User: The target is a GP-PDE domain-containing protein from Enterobacterales, possibly a single domain of it.

Target sequence: MTTRLGCVSIHLNHKLLDAARVASLKQAGLHILVYTVNKPQRAAELLRWGVDCICTDAIDVIGPNFQP

Starting nanobody, numbered sequentially: EVQLLESGGGLVQPGGSLRLSCAASGRTSSILLMAWFRQAPGKERELVSEIHYRGTLYYADSVKGRFTISRDNSKNTLYLQMNSLKPEDTAVYYCNALARRRSDTDDYWGQGTLVTVSS

In silico complex, binder last:
């Protein structure tokens, strides 16, 4: 018997996540998109944990080329 | 919307066992995952265990080998079997669900059930 999760996205408030929950969601094969992250330090933290996409209003400091 | 109701907490001696239940109702077909969190007095809430809709499991290192998460889809009920309990497992245990709403995800929490491990 083979059980597997397809590659699906989960969109959630960034405040719901810590490192352990990100690890759990990535282990399940989920793409993680978080909103609304306006502080660069928080965005970097989330990306380091393995979050796949950041939705932000602060495009002047968290732009498409933002690196954690 | 999703409602969650925990039960099964109580006082138990070290080395004992408890089984927590969390009954889910409402839009349960939209649930993507369910989880148990716990919060001890003076500490931050921590993820204990999580089960994803298709069955992938997660356990915090502190509970691996002692706790077992499971779900009965016919009853929309999440369980946490807690064995070999230690005083450091004393906490309020919360049921949590993440459910899809259109392109978004909402979280839902139960009221919590107290587990006390004490001689």
């Amino acid at each position: 018997m083979t059980t597997r999760l397809g590659c699906v996205s989960i969109h959630l408030n960034h405040k719901l996540l810590d490192a352990a929950r990100v690890a759990s969601l990535k282990q399940a094969g989920l793409h993680i998109l978080v909103y609304t992250v306006n502080k660069p330090q928080r965005a970097a933290e989330l990306l380091r944990w393995g979050v796949d996409c950041i939705c932000t209003d602060a495009i002047d400091v968290i732009g498409p080329n933002f690196q954690p | 919307e999703v409602q969650l109701l925990e039960s099964g907490g109580g006082l138990v001696q070290p080395g004992g066992s408890l089984r927590l239940s969390c009954a889910a109702s409402g839009r349960t077909s939209s649930i993507l995952l369910m989880a148990w969190f716990r919060q001890a007095p003076g500490k931050e809430r921590e993820l204990v265990s999580e089960i994803h809709y298709r069955g992938t499991l997660y356990y915090a290192d502190s509970v691996k080998g002692r706790f077992t998460i499971s779900r009965d889809n016919s009853k929309n009920t999440l369980y946490l079997q807690m064995n070999s309990l230690k005083p450091e497992d004393t906490a309020v245990y919360y049921c949590n669900a993440l459910a899809r709403r259109r392109s978004d995800t909402d979280d839902y929490w139960g009221q919590g059930t107290l587990v006390t491990v004490s001689s």

Model: All structures and binding effects here are predictions drawn from modelled interfaces, not measurements.

User: What does D107G do in the first round?

Model: It underperforms the starting design in silico. Asp107, in the binder's CDR3, rests against the target's Leu16, and with glycine the model finds no reliable binding mode. Losing that contact or loosening the loop could be responsible. The start remains the parent sequence.

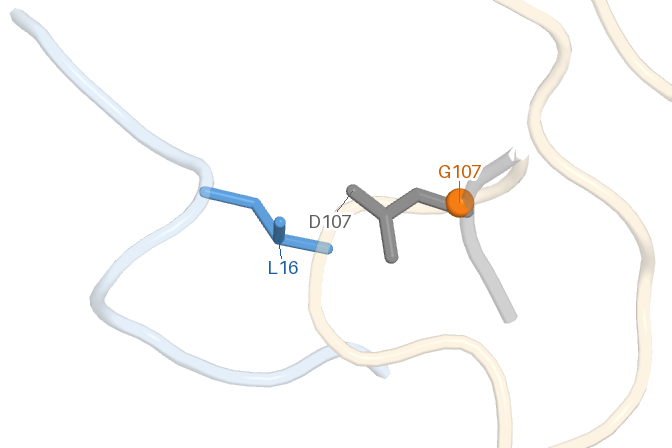
D107G near the target's Leu16, overlaid on the parent's pose, with the old side chain gray, the new one orange and target residues blue. These views use one predicted model apiece and draw its polar contacts as dashes; the text goes by what most predictions agree on, which may be fewer bonds.

User: And D104Y + D107G?

Model: Predicted affinity increases, making this the parent sequence. In CDR3, Tyr104 keeps aspartate's contact with the target's Tyr35 but not its hydrogen bond. Gly107 only grazes the target's Leu16, and the binder's Arg100 loses its hydrogen bond to the target's Ser9 backbone. Since D107G alone is unfavorable, the gain likely comes from Tyr104, perhaps through ring-to-ring contact.

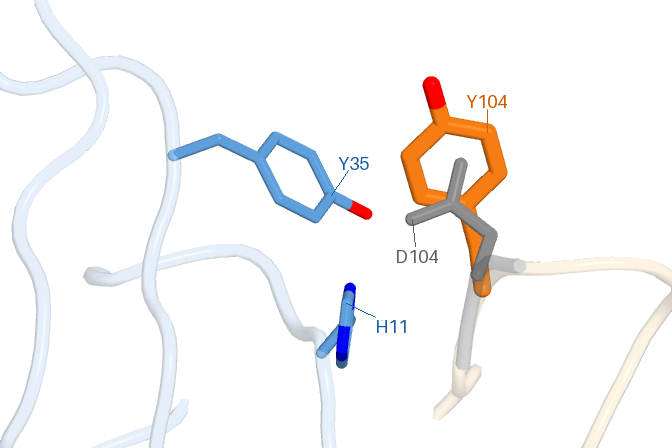
D104Y with the target's His11 and Tyr35.

User: What about R54Y + L98P?

Model: The predicted effect is strongly negative, with no dependable placement of the binder. Arg54 in CDR2 has no consistent target contact in the parent, whereas Leu98 in CDR3 lies against the target's Arg21. Proline could disrupt that contact and the local backbone, though the swaps are not separated here.

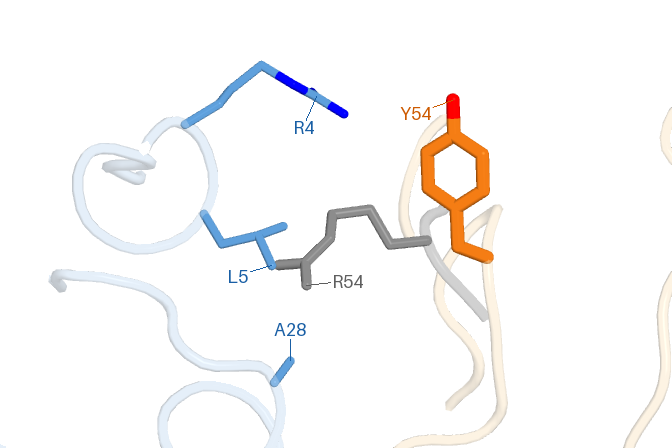
R54Y overlaid on the parent's pose, near the target's Arg4, Leu5 and Ala28.

User: How does L98A fare alone?

Model: Predicted affinity decreases sharply, and the docking is again uncertain. Alanine removes most of the side chain that meets the target's Arg21, suggesting that leucine's nonpolar bulk matters there.

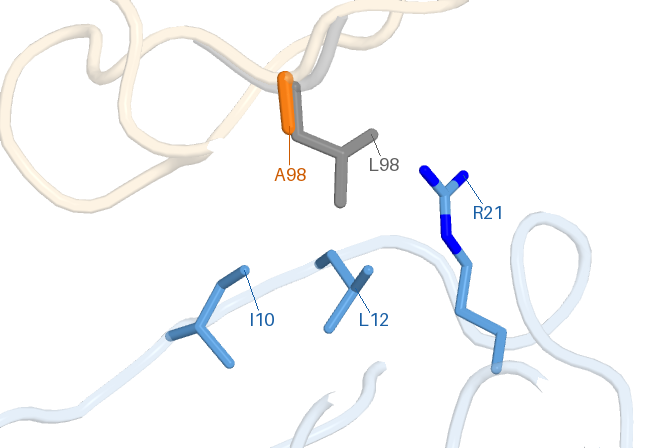
L98A overlaid on the parent's pose, with the target's Ile10, Leu12 and Arg21.

User: What happens with L57I?

Model: The predicted effect is about neutral, so the parent sequence stays. Leu57 in CDR2 hydrogen-bonds through its backbone to the target's Gln27, which Ile57 scarcely reaches. Meanwhile, the binder's Tyr104 gains contact with the target's His11. Side-chain branching at 57 seems to matter little.

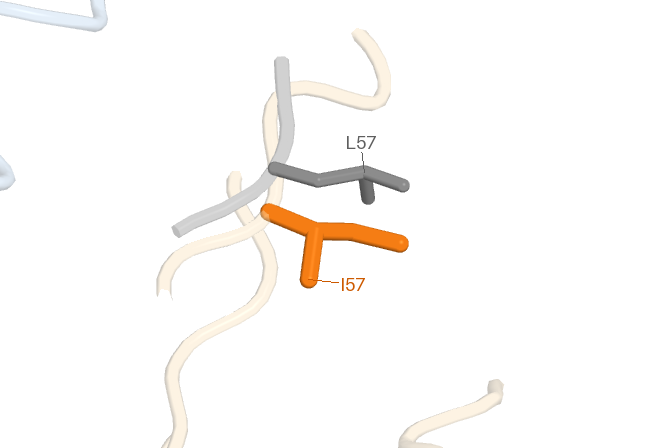
Close-up of L57I, with no target residue near enough to be drawn.

User: And L33F + L57M?

Model: This pair outperforms the parent sequence in silico and replaces it. Leu33 in CDR1 only brushes the target's Arg21 and Leu25, but Phe33 settles against its Leu25, Ala28 and Leu30. Met57 has little contact with the target's Gln27, in place of the earlier backbone hydrogen bond, and the binder's Thr56 leaves the target's Ala28. A larger ring covering a hydrophobic patch is a plausible explanation, although neither swap is tested alone.

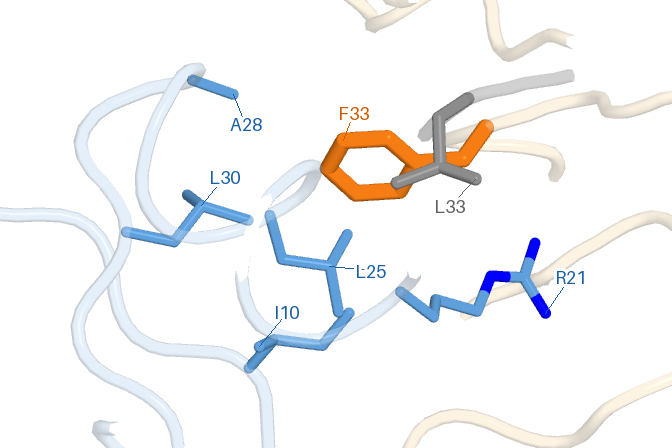
L33F among the target's Ile10, Arg21, Leu25, Ala28 and Leu30.

User: What does Y53R + N96V give?

Model: It underperforms by a wide margin in silico, leaving the binding mode unresolved. Tyr53 in CDR2 makes no lasting target contact, while Asn96 in CDR3 hydrogen-bonds to the target's Arg21. Valine's side chain cannot make that bond, which may explain the drop, but Arg53 could contribute too.

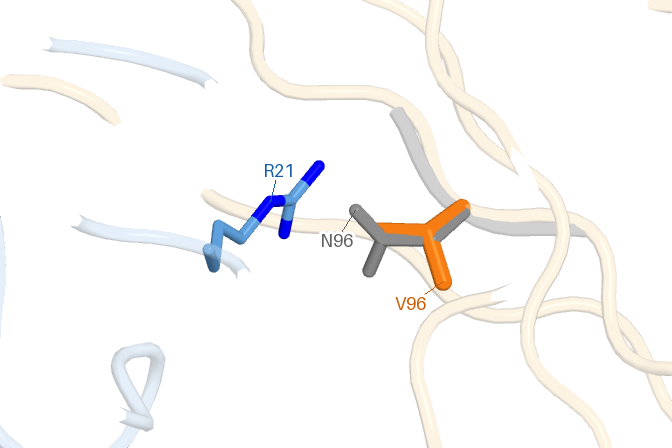
N96V overlaid on the parent's pose, beside the target's Arg21.

User: How about H52Y?

Model: Predicted affinity increases greatly, and the swap joins the parent sequence. His52 in CDR2 contacts the target's Ala28, and Tyr52 reaches Leu30 as well. The binder's Thr56 also returns to Ala28. The larger ring appears to cover more of the nonpolar patch that Phe33 occupies.

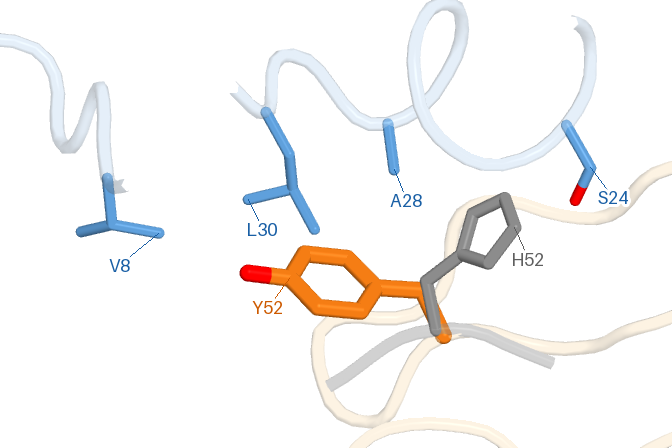
H52Y with the target's Val8, Ser24, Ala28 and Leu30.

User: What follows from Y52H + Y104G?

Model: The predicted effect is strongly negative. His52 holds neither of tyrosine's contacts with the target's Ala28 and Leu30, and Gly104 only skims the target's His11 and Tyr35. The binder's Phe33 loses contact with the target's Ile10, though Thr105 gains a hydrogen bond to the His11 backbone. The result fits the previous round's preference for Tyr52, while glycine's share is unknown.

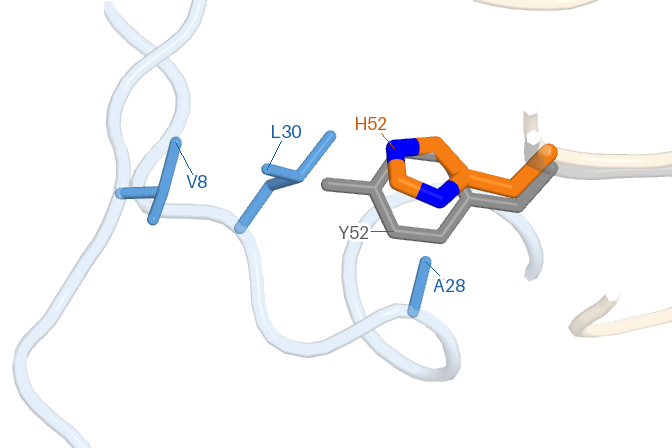
Y52H with the target's Val8, Ala28 and Leu30.

User: And Y58F + Y104R?

Model: Predicted affinity is essentially unchanged, and the parent sequence is kept. Phe58 in CDR2 retains tyrosine's contact with the target's Ser24 and adds Ala20, while Arg104 still lies against the target's Tyr35. Unless the effects cancel, the hydroxyl at 58 is dispensable and a long side chain can stand in for the ring at 104.

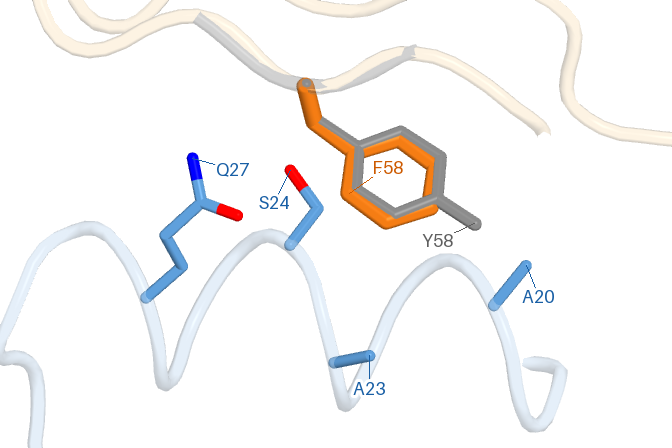
Y58F with the target's Ala20, Ala23, Ser24 and Gln27.

User: What about L98N + D106Y?

Model: Predicted affinity decreases steeply, and no convincing complex emerges. Polar asparagine replaces the leucine against the target's Arg21, and tyrosine replaces a CDR3 aspartate that hardly meets the target's Leu16. Losing Leu98 could suffice, as L98A suggests, so Tyr106 cannot be judged.

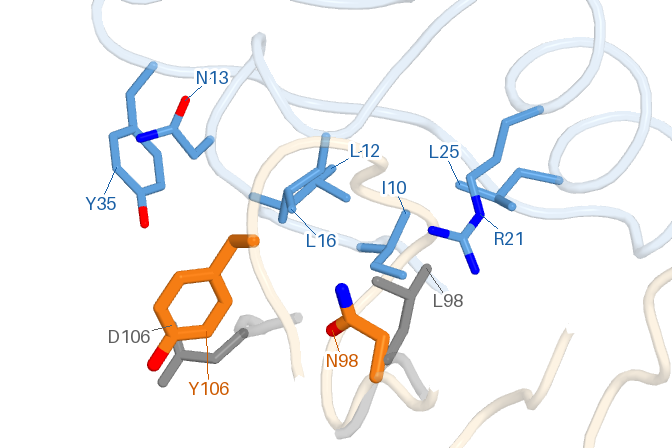
L98N + D106Y overlaid on the parent's pose, with target residues including Leu16, Arg21 and Tyr35.

User: How does Y52N + G107L do?

Model: In silico it underperforms heavily, with no trustworthy binding geometry. Asparagine lacks the ring that covers the target's Ala28 and Leu30, a likely cost. Leucine also adds bulk where Gly107 just grazes the target's Leu16, with an effect that cannot be separated.

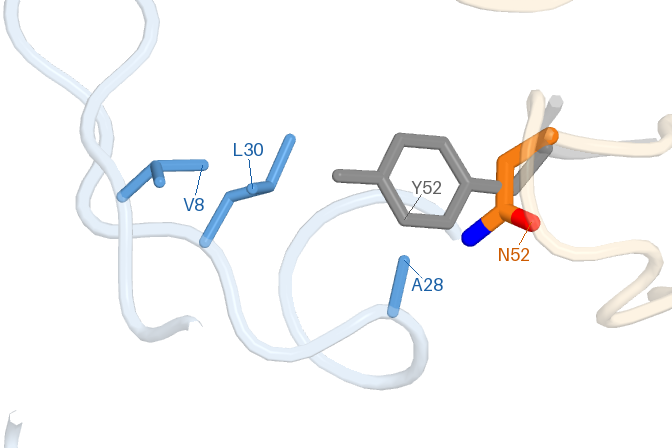
Y52N overlaid on the parent's pose, with the target's Val8, Ala28 and Leu30.

User: And T56R + G107S?

Model: The predicted effect is negative. Arg56 in CDR2 keeps threonine's contacts with the target's Gln27 and Ala28, and Ser107 meets the target's Leu16 more fully than glycine does. The binder's Thr105 even gains a hydrogen bond to the target's His11 backbone. These contacts do not explain the decline.

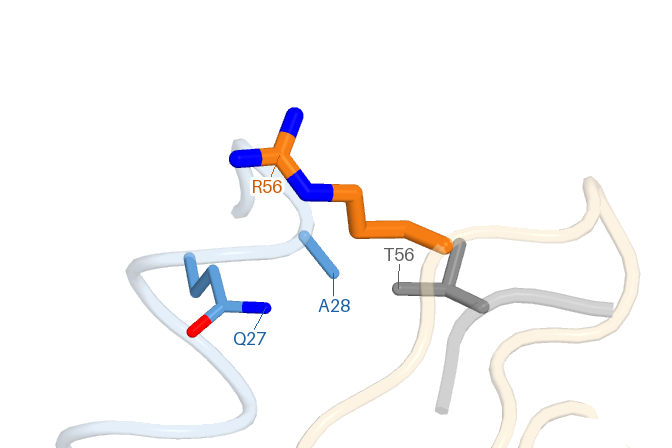
T56R with the target's Gln27 and Ala28.

User: What does Y58S + Y104N do?

Model: It underperforms the parent sequence in silico. Ser58 stays against the target's Ser24 and adds a hydrogen bond to it, while Asn104 remains on the target's Tyr35. Both replacements are smaller than tyrosine, so reduced surface coverage at either position may outweigh the new bond.

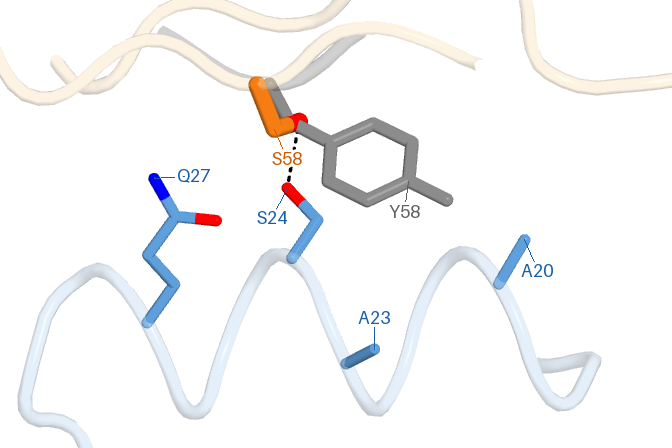
Y58S with the target's Ala20, Ala23, Ser24 and Gln27.

User: What about Y52V + T56A?

Model: There is a large decrease in predicted affinity. Val52 keeps the target's Ala28 but misses Leu30, and Ala56 gives up threonine's contacts with Gln27 and Ala28. The binder's Phe33 also loses Ala28, and Met57 loses the backbone hydrogen bond it makes to Gln27 in the current parent. Shrinking both side chains seems to loosen this whole region.

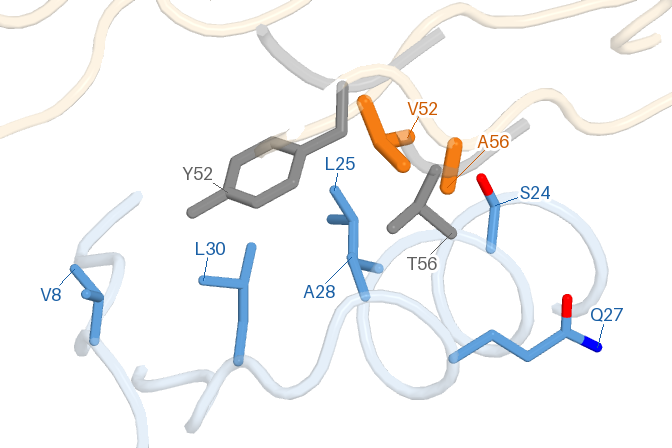
Y52V + T56A with target residues including Gln27, Ala28 and Leu30.

User: And Y104F?

Model: It performs on a par with the parent sequence in silico and is not carried forward. Phenylalanine preserves the contact with the target's Tyr35 and adds His11, suggesting that tyrosine's hydroxyl contributes little.

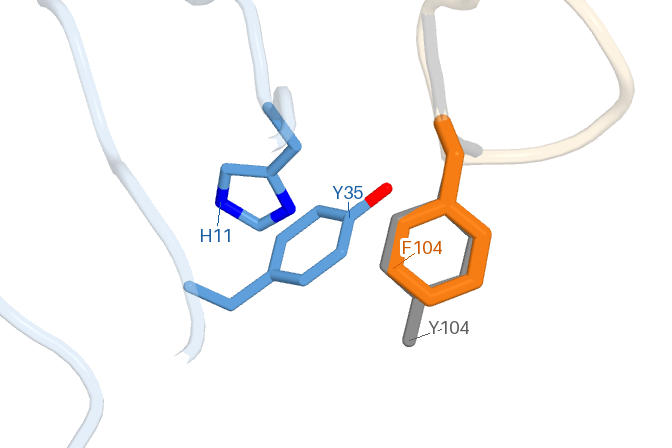
Y104F with the target's His11 and Tyr35.

User: How does F33L + D106L fare?

Model: The predicted effect is sharply negative. Phe33 spans the target's Ile10, Leu25, Ala28 and Leu30, whereas Leu33 only brushes Arg21 and Leu25. The binder's Thr56 and Met57 also lose their contact and hydrogen bond, respectively, with the target's Gln27. Leu106 stays as marginal to the target's Leu16 as aspartate, so the missing ring is the likelier cause, though it is not isolated.

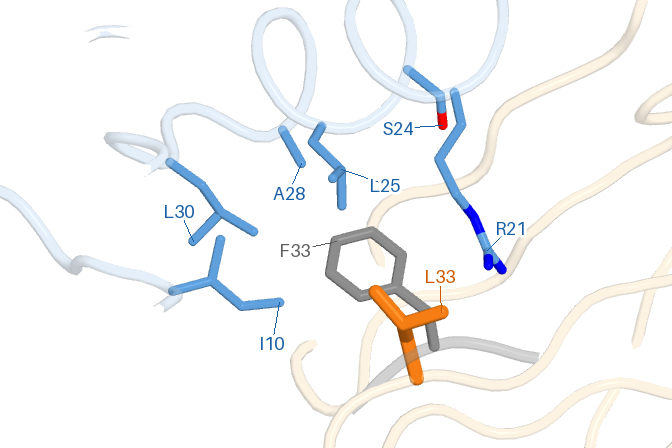
F33L with target residues including Ile10, Leu25, Ala28 and Leu30.

User: Which design comes out best overall?

Model: The one carrying L33F + H52Y + L57M + D104Y + D107G. It far outperforms the start in silico, and its interface is modelled with confidence.

Its sequence is: EVQLLESGGGLVQPGGSLRLSCAASGRTSSILFMAWFRQAPGKERELVSEIYYRGTMYYADSVKGRFTISRDNSKNTLYLQMNSLKPEDTAVYYCNALARRRSYTDGYWGQGTLVTVSS

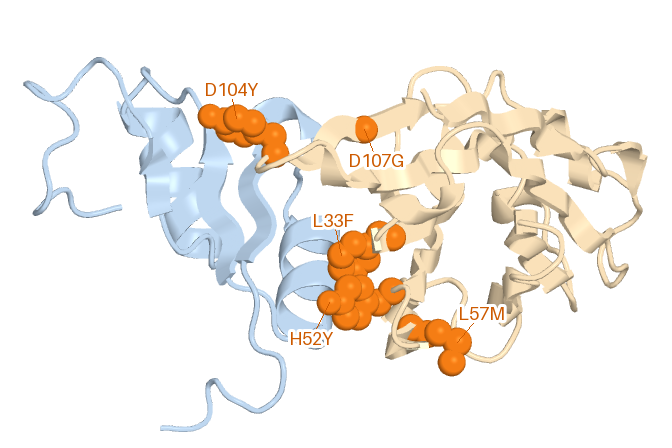
The final complex, with the target pale blue, the binder pale orange and the side chains that differ from the start as orange spheres.

User: What does this target want from a binder?

Model: The predictions favor aromatic rings at binder positions 33 and 52, covering the target's hydrophobic patch of Ile10, Leu25, Ala28 and Leu30. Tyr52 has the clearest support. Beside them, Thr56 and the backbone of Met57 hold the target's Gln27.

The target's Arg21 appears to be another anchor. The binder surrounds it with Phe37, Leu47 and Leu98, a salt bridge from Glu50 and a hydrogen bond from Asn96, though only 96 and 98 are varied here.

Large side chains are favored at binder position 58, against the target's Ser24, and at 104, against its Tyr35, and neither seems to need a hydroxyl. In the final model, the binder's Arg100 and Thr105 also hydrogen-bond to the target's backbone at Ser9 and His11.

The predictions argue against replacing Leu98 with small or polar residues and against shrinking the ring at 52. On evidence from paired swaps only, they also discourage losing Phe33 or Asn96, or making both 58 and 104 small and polar, even when that adds a hydrogen bond.